# Substitutions in a minibinder against a Desulfovibrionaceae head-tail adaptor protein

The target was the head-tail adaptor protein from Desulfovibrionaceae.

Target sequence: MNMRELITDPELGARTIDFERITETVDDKGRAVLVTVGDNAVGIIQPAPGEELERLPDADRGKDSIMVFITVRLTAGRDGEKPDRVLHDGRRYRVSLAEFWPGDDGYTKALAVLEEETPDA

Starting binder sequence: MENDEELLKELREAVKEVIREKKKSPKSDVTKKEIDDLVYSLNELAEAIKKGVDPEGYFEKLMKLIRRLMKKLK

This is the structural model for those sequences.
Amino acid sequence: MNMRELITDPELGARTIDFERITETVDDKGRAVLVTVGDNAVGIIQPAPGEELERLPDADRGKDSIMVFITVRLTAGRDGEKPDRVLHDGRRYRVSLAEFWPGDDGYTKALAVLEEETPDA
Amino acid sequence: MENDEELLKELREAVKEVIREKKKSPKSDVTKKEIDDLVYSLNELAEAIKKGVDPEGYFEKLMKLIRRLMKKLK
Repeated sequence: MNMRELITDPELGARTIDFERITETVDDKGRAVLVTVGDNAVGIIQPAPGEELERLPDADRGKDSIMVFITVRLTAGRDGEKPDRVLHDGRRYRVSLAEFWPGDDGYTKALAVLEEETPDA
Repeated sequence: MENDEELLKELREAVKEVIREKKKSPKSDVTKKEIDDLVYSLNELAEAIKKGVDPEGYFEKLMKLIRRLMKKLK
């Protein structure tokens, strides 16, 4: 038995998790542009346990946080990447920390923090 | 590793039994947070086994939580 079996078990709370990626594409003029692409995968979302909150960077401490176990890779955004966002209860949670564990039983453990609404559209 | 994985399988089924008993007793003193913590504890154990970290403390933590919650449900 492995982590994928646990985090995909509906009796343990697994469900489809919606998330957004920022991806780079090329427009009609050959210019790089960033677009938001929605996707989904199976996993578990919970309020972040206190032990996990201690791992957040200082800038993200005190924000409403969720913990995510999910069957695909998520990114917290490094080296110019934009972080992924998890959609939960009608809100957007920006991935703050993500650990990918590779292999046939590969999974991601992530902490995501509530992203405040942008005043502008 | 093989013994740990068999114990993990047994504890997964015990956690699922707690969850099923909670559904039968929705007015019990067992809260959603306690169920969330139970599932988190199971995932912590599985992570420890996958990472090659000594799982003994995680086994004990999870077993105590299962026993405590089942007592509340019965």

All structures and outcomes here were predicted computationally, and none was verified by measurement.

## 1. R12K

The predicted outcome of R12K for engagement of the target was a large loss. In the binder's first helix, Arg12 had rested against target Met1 and Leu6 and formed a salt bridge with Asp9. Lysine kept the charge, but the binder could no longer be placed reliably, leaving no contacts to explain the drop. The starting design remained the template.

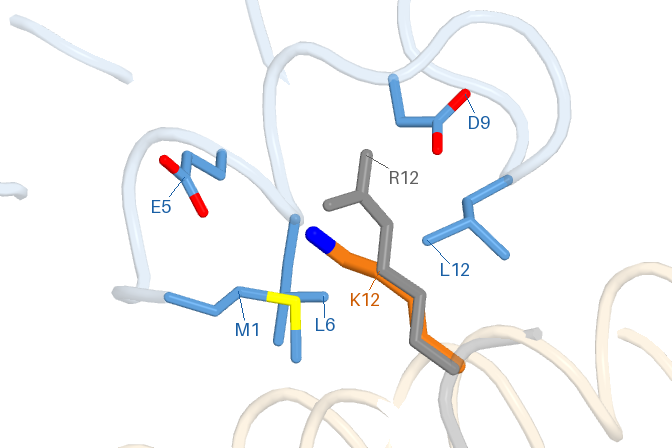
R12K laid onto the earlier design's pose, with the old side chain gray, the new one orange, and target Met1, Leu6, Asp9 and Leu12 blue. Each close-up shows one of several predicted models, with close polar atoms joined by dashes; a bond that most other predictions lack is treated as absent in the text.

## 2. R12Y

For binding to the target, R12Y was predicted to be beneficial. Binder Tyr12 still met target Met1 and Leu6, traded the Asp9 salt bridge for a hydrogen bond, and added packing against Asp9 and Leu12. Binder Val39 also reached target Leu12. This largely nonpolar patch may have suited a neutral side chain better than a long, charged one. This design became the template.

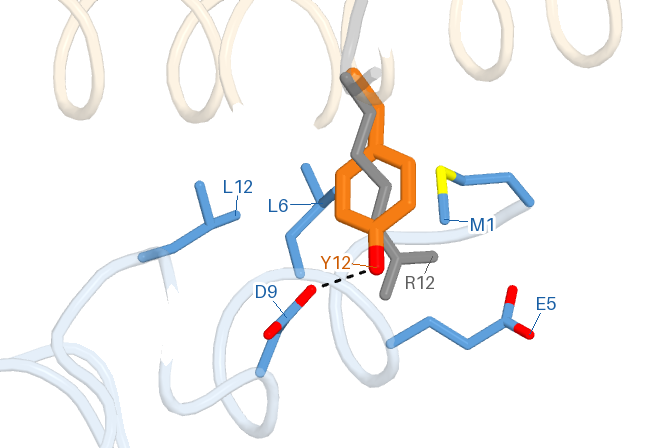
R12Y beside target Met1, Leu6, Asp9 and Leu12.

## 3. N43L

With N43L in the binder's second helix, the complex was expected to be more stable. Asn43 had sat against target Met3 and Phe69, and leucine kept both while adding Leu6. Replacing an amide with a similarly sized hydrocarbon probably matched these greasy neighbours better, although binder Glu47 lost its hydrogen bond to target Tyr107. The template now carried R12Y and N43L.

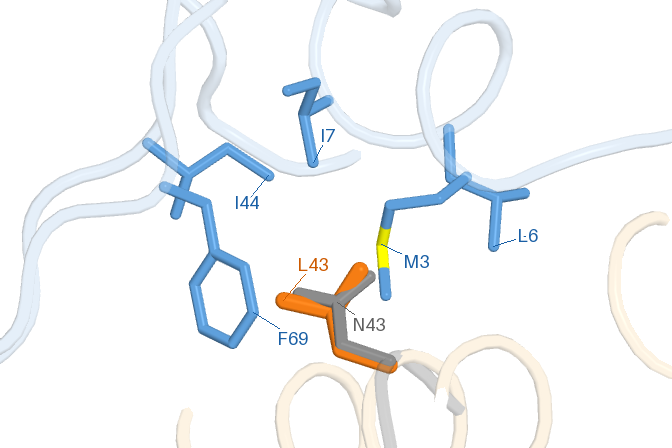
N43L among target Met3, Leu6, Ile7, Ile44 and Phe69.

## 4. K50A

The computed outcome of K50A was essentially no change, so the template was kept. Binder Lys50 had lain along target Trp101 and Tyr107, hydrogen-bonded to the Pro102 backbone and paired with Asp105. Alanine only grazed Tyr107. The contacts did not explain why losing so much cost so little.

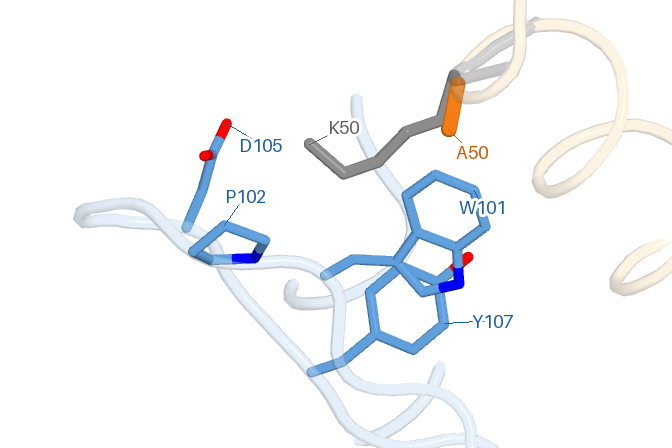
K50A near target Trp101, Pro102, Asp105 and Tyr107.

## 5. K9R

For predicted binding, K9R was inconsequential and was not carried forward. Lysine and arginine both leaned on target Met1 from the first helix, so the substitution changed neither charge nor partner.

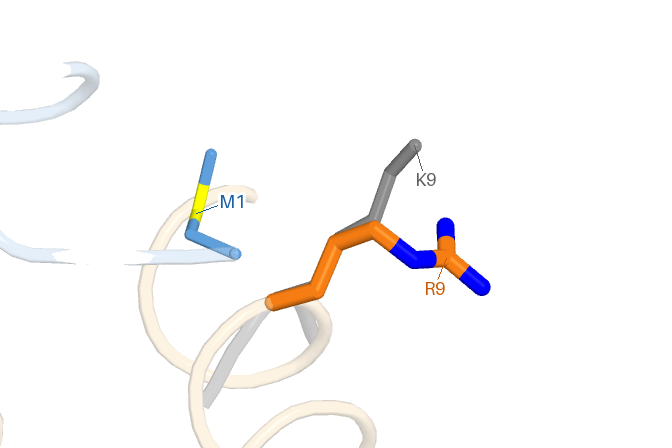
K9R next to target Met1.

## 6. I19Y

Once the binder acquired I19Y, the modelled complex was less stable. Ile19, in the first helix, had packed against target Leu12, whereas tyrosine found no lasting contact. The longer, rigid ring presumably could not fit where the compact aliphatic group had. The template kept Ile19.

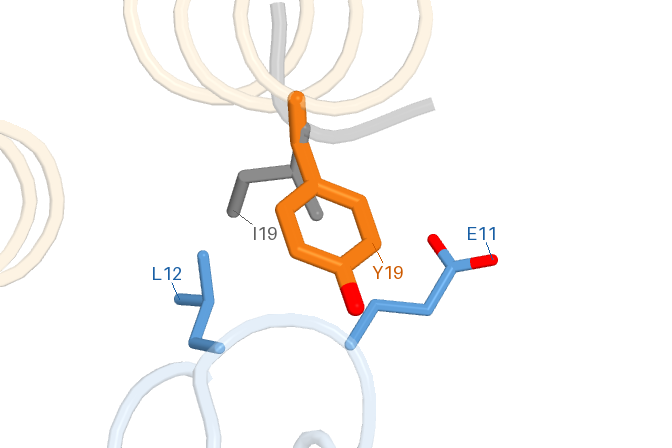
I19Y beside target Glu11 and Leu12.

## 7. E44S

The predicted result of E44S for target engagement was no real change. Binder Glu44, in the second helix, had sat near the similarly charged target Glu51, and serine made no persistent contact. Any repulsion was apparently minor, and the template stayed as it was.

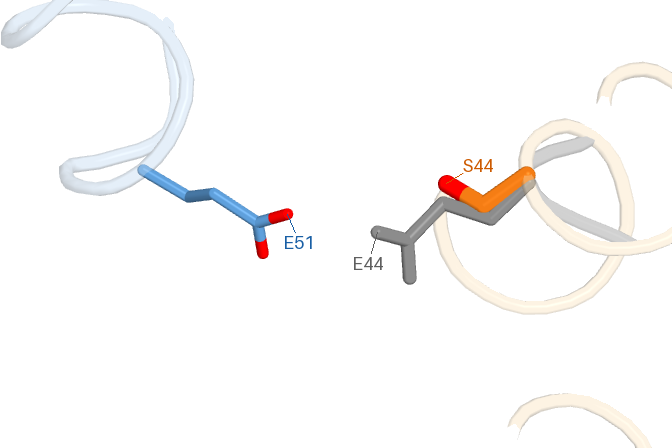
E44S near target Glu51.

## 8. Y12V

For binding, Y12V was computed to make little difference. Valine kept target Met1 and Leu6 but gave up Asp9 and Leu12. Binder Val39 lost target Leu12 and binder Leu42 lost target Leu6, while binder Glu47 regained its hydrogen bond to target Tyr107. The aromatic ring thus seemed dispensable, at least with Leu43 present. The template retained tyrosine.

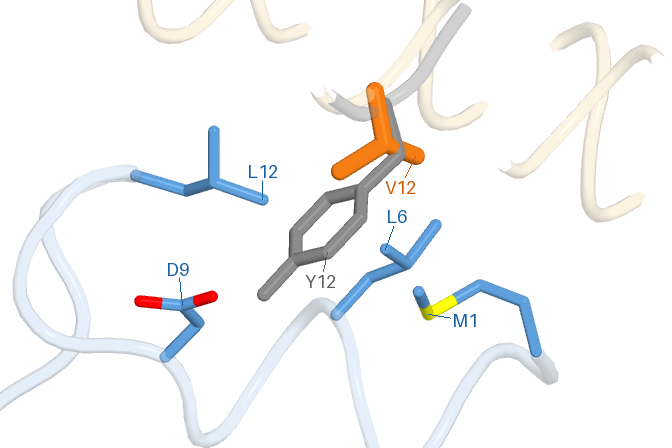
Y12V with target Met1, Leu6, Asp9 and Leu12.

## 9. E47D

With E47D, the complex was predicted to be about as stable as before. The shorter acid kept the salt bridge to target Lys109, stayed near the negative Glu99, and hydrogen-bonded to Tyr107. Possibly offsetting that bond, binder Glu44 and Lys51 approached like charges on the target (Glu52 and Lys109), and binder Ile19 and Lys50 lost target Leu12 and Pro102, respectively. The substitution was not kept.

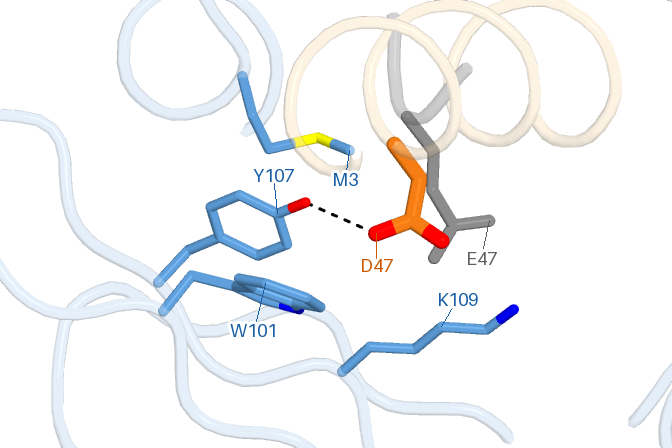
E47D among target Met3, Trp101, Tyr107 and Lys109.

## 10. K9L

The modelled effect of K9L on engagement was negligible, leaving the template unchanged. Leucine touched target Met1 as lysine and arginine had, suggesting that charge at binder position 9 mattered little.

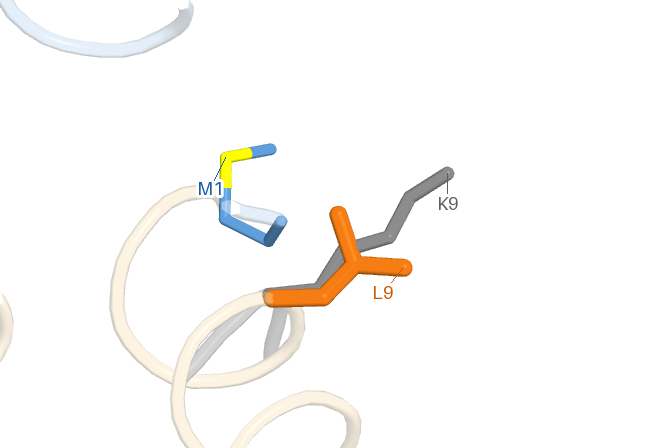
K9L next to target Met1.

## 11. K61N

For binding to the target, K61N was expected to be inconsequential. In the template, Lys61 of the third helix only brushed target Glu51, so there was probably little to lose when asparagine made no regular contact. Lys61 stayed.

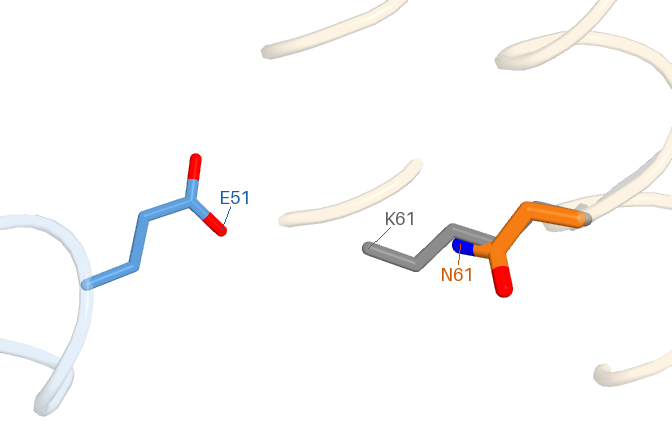
K61N near target Glu51.

## 12. Y12N

A binder carrying Y12N formed a complex of about the same predicted stability. Like valine, asparagine contacted only target Met1 and Leu6, without the hydrogen bond to Asp9. A small polar residue therefore appeared as acceptable as a small nonpolar one. The template was unchanged.

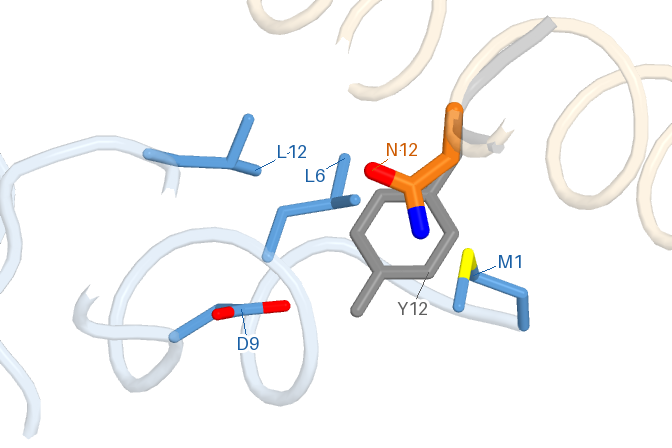
Y12N with target Met1, Leu6, Asp9 and Leu12.

## 13. E47Q

The computed outcome of E47Q for engagement was no appreciable change. Neutralizing this second-helix residue removed both the salt bridge to target Lys109 and the like-charge pairing with Glu99, while glutamine hydrogen-bonded to target Tyr107. These effects may have cancelled, and the template kept Glu47.

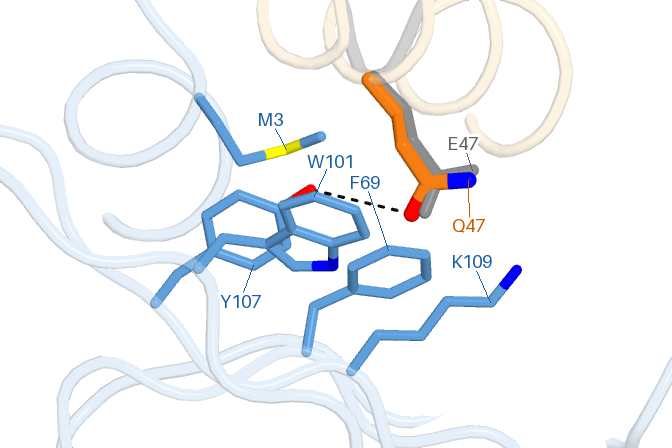
E47Q among target Phe69, Trp101, Tyr107 and Lys109.

## 14. E44L

For modelled binding, E44L was neutral and was not adopted. Leucine removed the negative charge near target Glu51 but merely skimmed Glu52 and Lys109. Together with the serine result, this suggested that binder position 44 was peripheral.

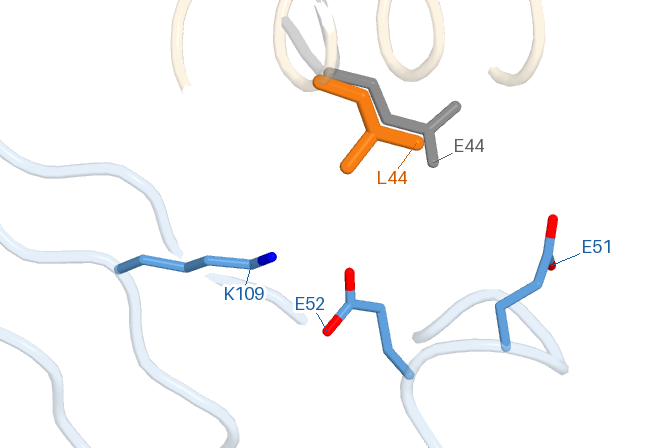
E44L near target Glu51, Glu52 and Lys109.

## 15. L8M

With L8M, the complex was expected to be roughly as stable as the template's. Binder Leu8 had touched target Met1, and the longer methionine also reached Leu6. This extra first-helix contact brought no evident benefit, so Leu8 remained.

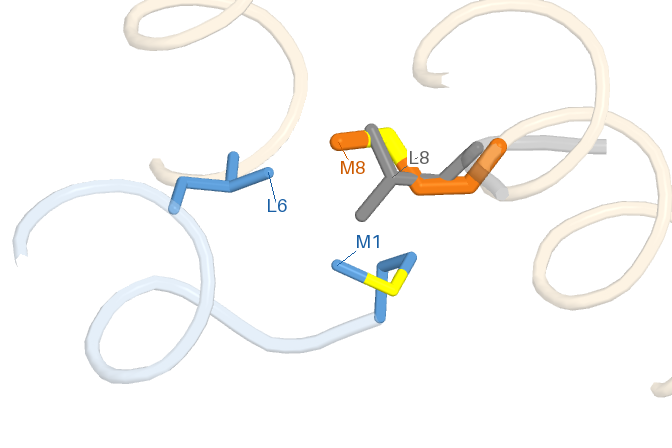
L8M beside target Met1 and Leu6.

## 16. V39Y

The predicted outcome of V39Y for engagement was a large loss. Val39, in the second helix, had rested on target Leu12, and tyrosine additionally reached Ile44 and Gln46. Around it, binder Ile19 and Leu42 lost target Leu12, and binder Asp36 shifted its packing from target Gln46 to Pro47. Binder Lys16 and Leu43 picked up target Leu12 and Ile44, respectively. The bulky ring probably disturbed the fit of both helices, outweighing the new contacts. The template kept Val39.

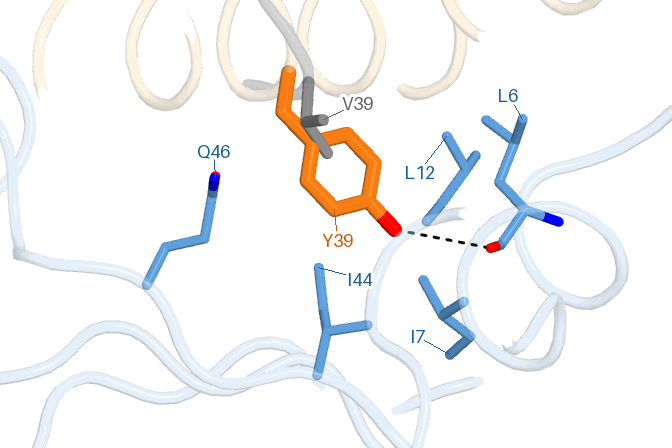
V39Y among target Leu6, Ile7, Leu12, Ile44 and Gln46.

## 17. A46K

For binding, A46K was predicted to be inconsequential. Binder Ala46 had touched only target Met3, while lysine added Asn2, Leu6 and a hydrogen bond to the Met1 backbone. Binder Glu47 gained target Met3 and Phe69, but binder Leu8 and Lys9 lost target Met1, and binder Leu42 lost target Leu6. It looked like an even trade and was not carried forward.

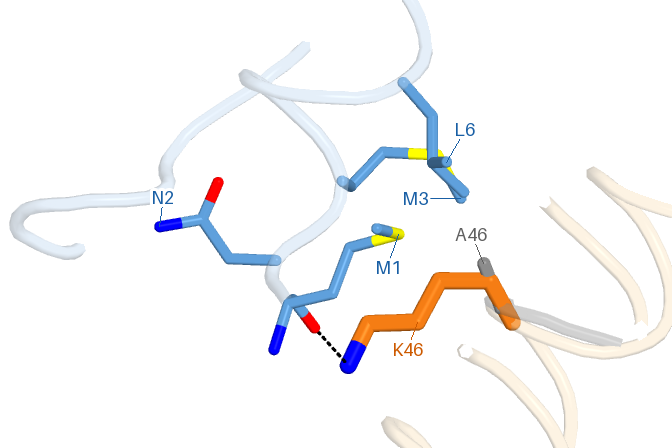
A46K beside target Met1, Asn2, Met3 and Leu6.

## 18. Y12H

After Y12H, the modelled complex was about as stable as before. Histidine resembled tyrosine, lying against target Met1, Leu6 and Leu12 and hydrogen-bonding to Asp9. Being mostly uncharged at neutral pH, it fitted this position's apparent tolerance for neutral side chains. The template kept Tyr12.

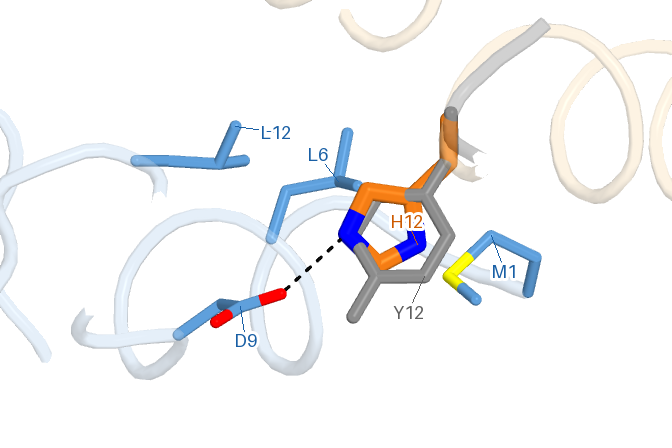
Y12H with target Met1, Leu6, Asp9 and Leu12.

## The final design and what the target favored

The best design carried R12Y and N43L. It was predicted to bind far better than the starting design, with a confidently modelled interface.

Final binder sequence: MENDEELLKELYEAVKEVIREKKKSPKSDVTKKEIDDLVYSLLELAEAIKKGVDPEGYFEKLMKLIRRLMKKLK

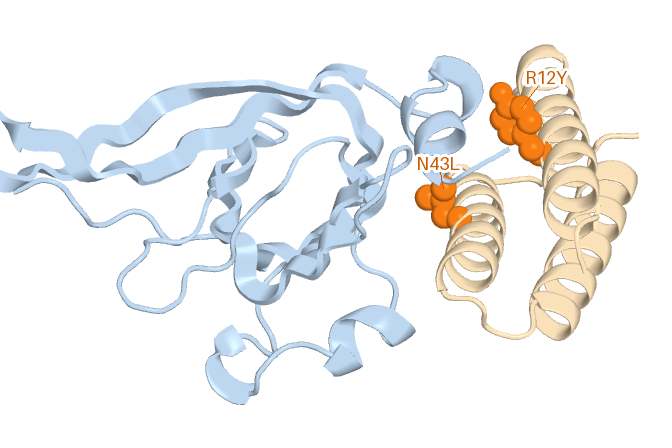
The whole final complex, with the target pale blue, the binder pale orange, and the R12Y and N43L side chains as orange spheres.

The predictions favored close nonpolar packing over target Met1, Met3, Leu6, Leu12 and Phe69. On the binder, that meant leucine at 43 and compact aliphatic residues at 19 and 39, alongside Leu42. At position 12, tyrosine beat arginine, and valine, asparagine and histidine matched tyrosine once Leu43 was present, suggesting that neutrality mattered more than a particular ring or hydrogen bond.

Around this patch, binder Lys16 paired with target Asp9 and Glu11, and binder Arg20 with Glu11. Binder Asp36 hydrogen-bonded to target Gln46, and binder Tyr40 met target Pro49, Glu52 and Met67. These positions, like Leu42, were never varied, so their importance remained untested. The substitutions tried at binder positions 8, 9, 44, 46, 47, 50 and 61 made little difference, even when they added contacts.

The predictions argued against tyrosine at binder position 19, and most strongly against lysine at 12 and tyrosine at 39.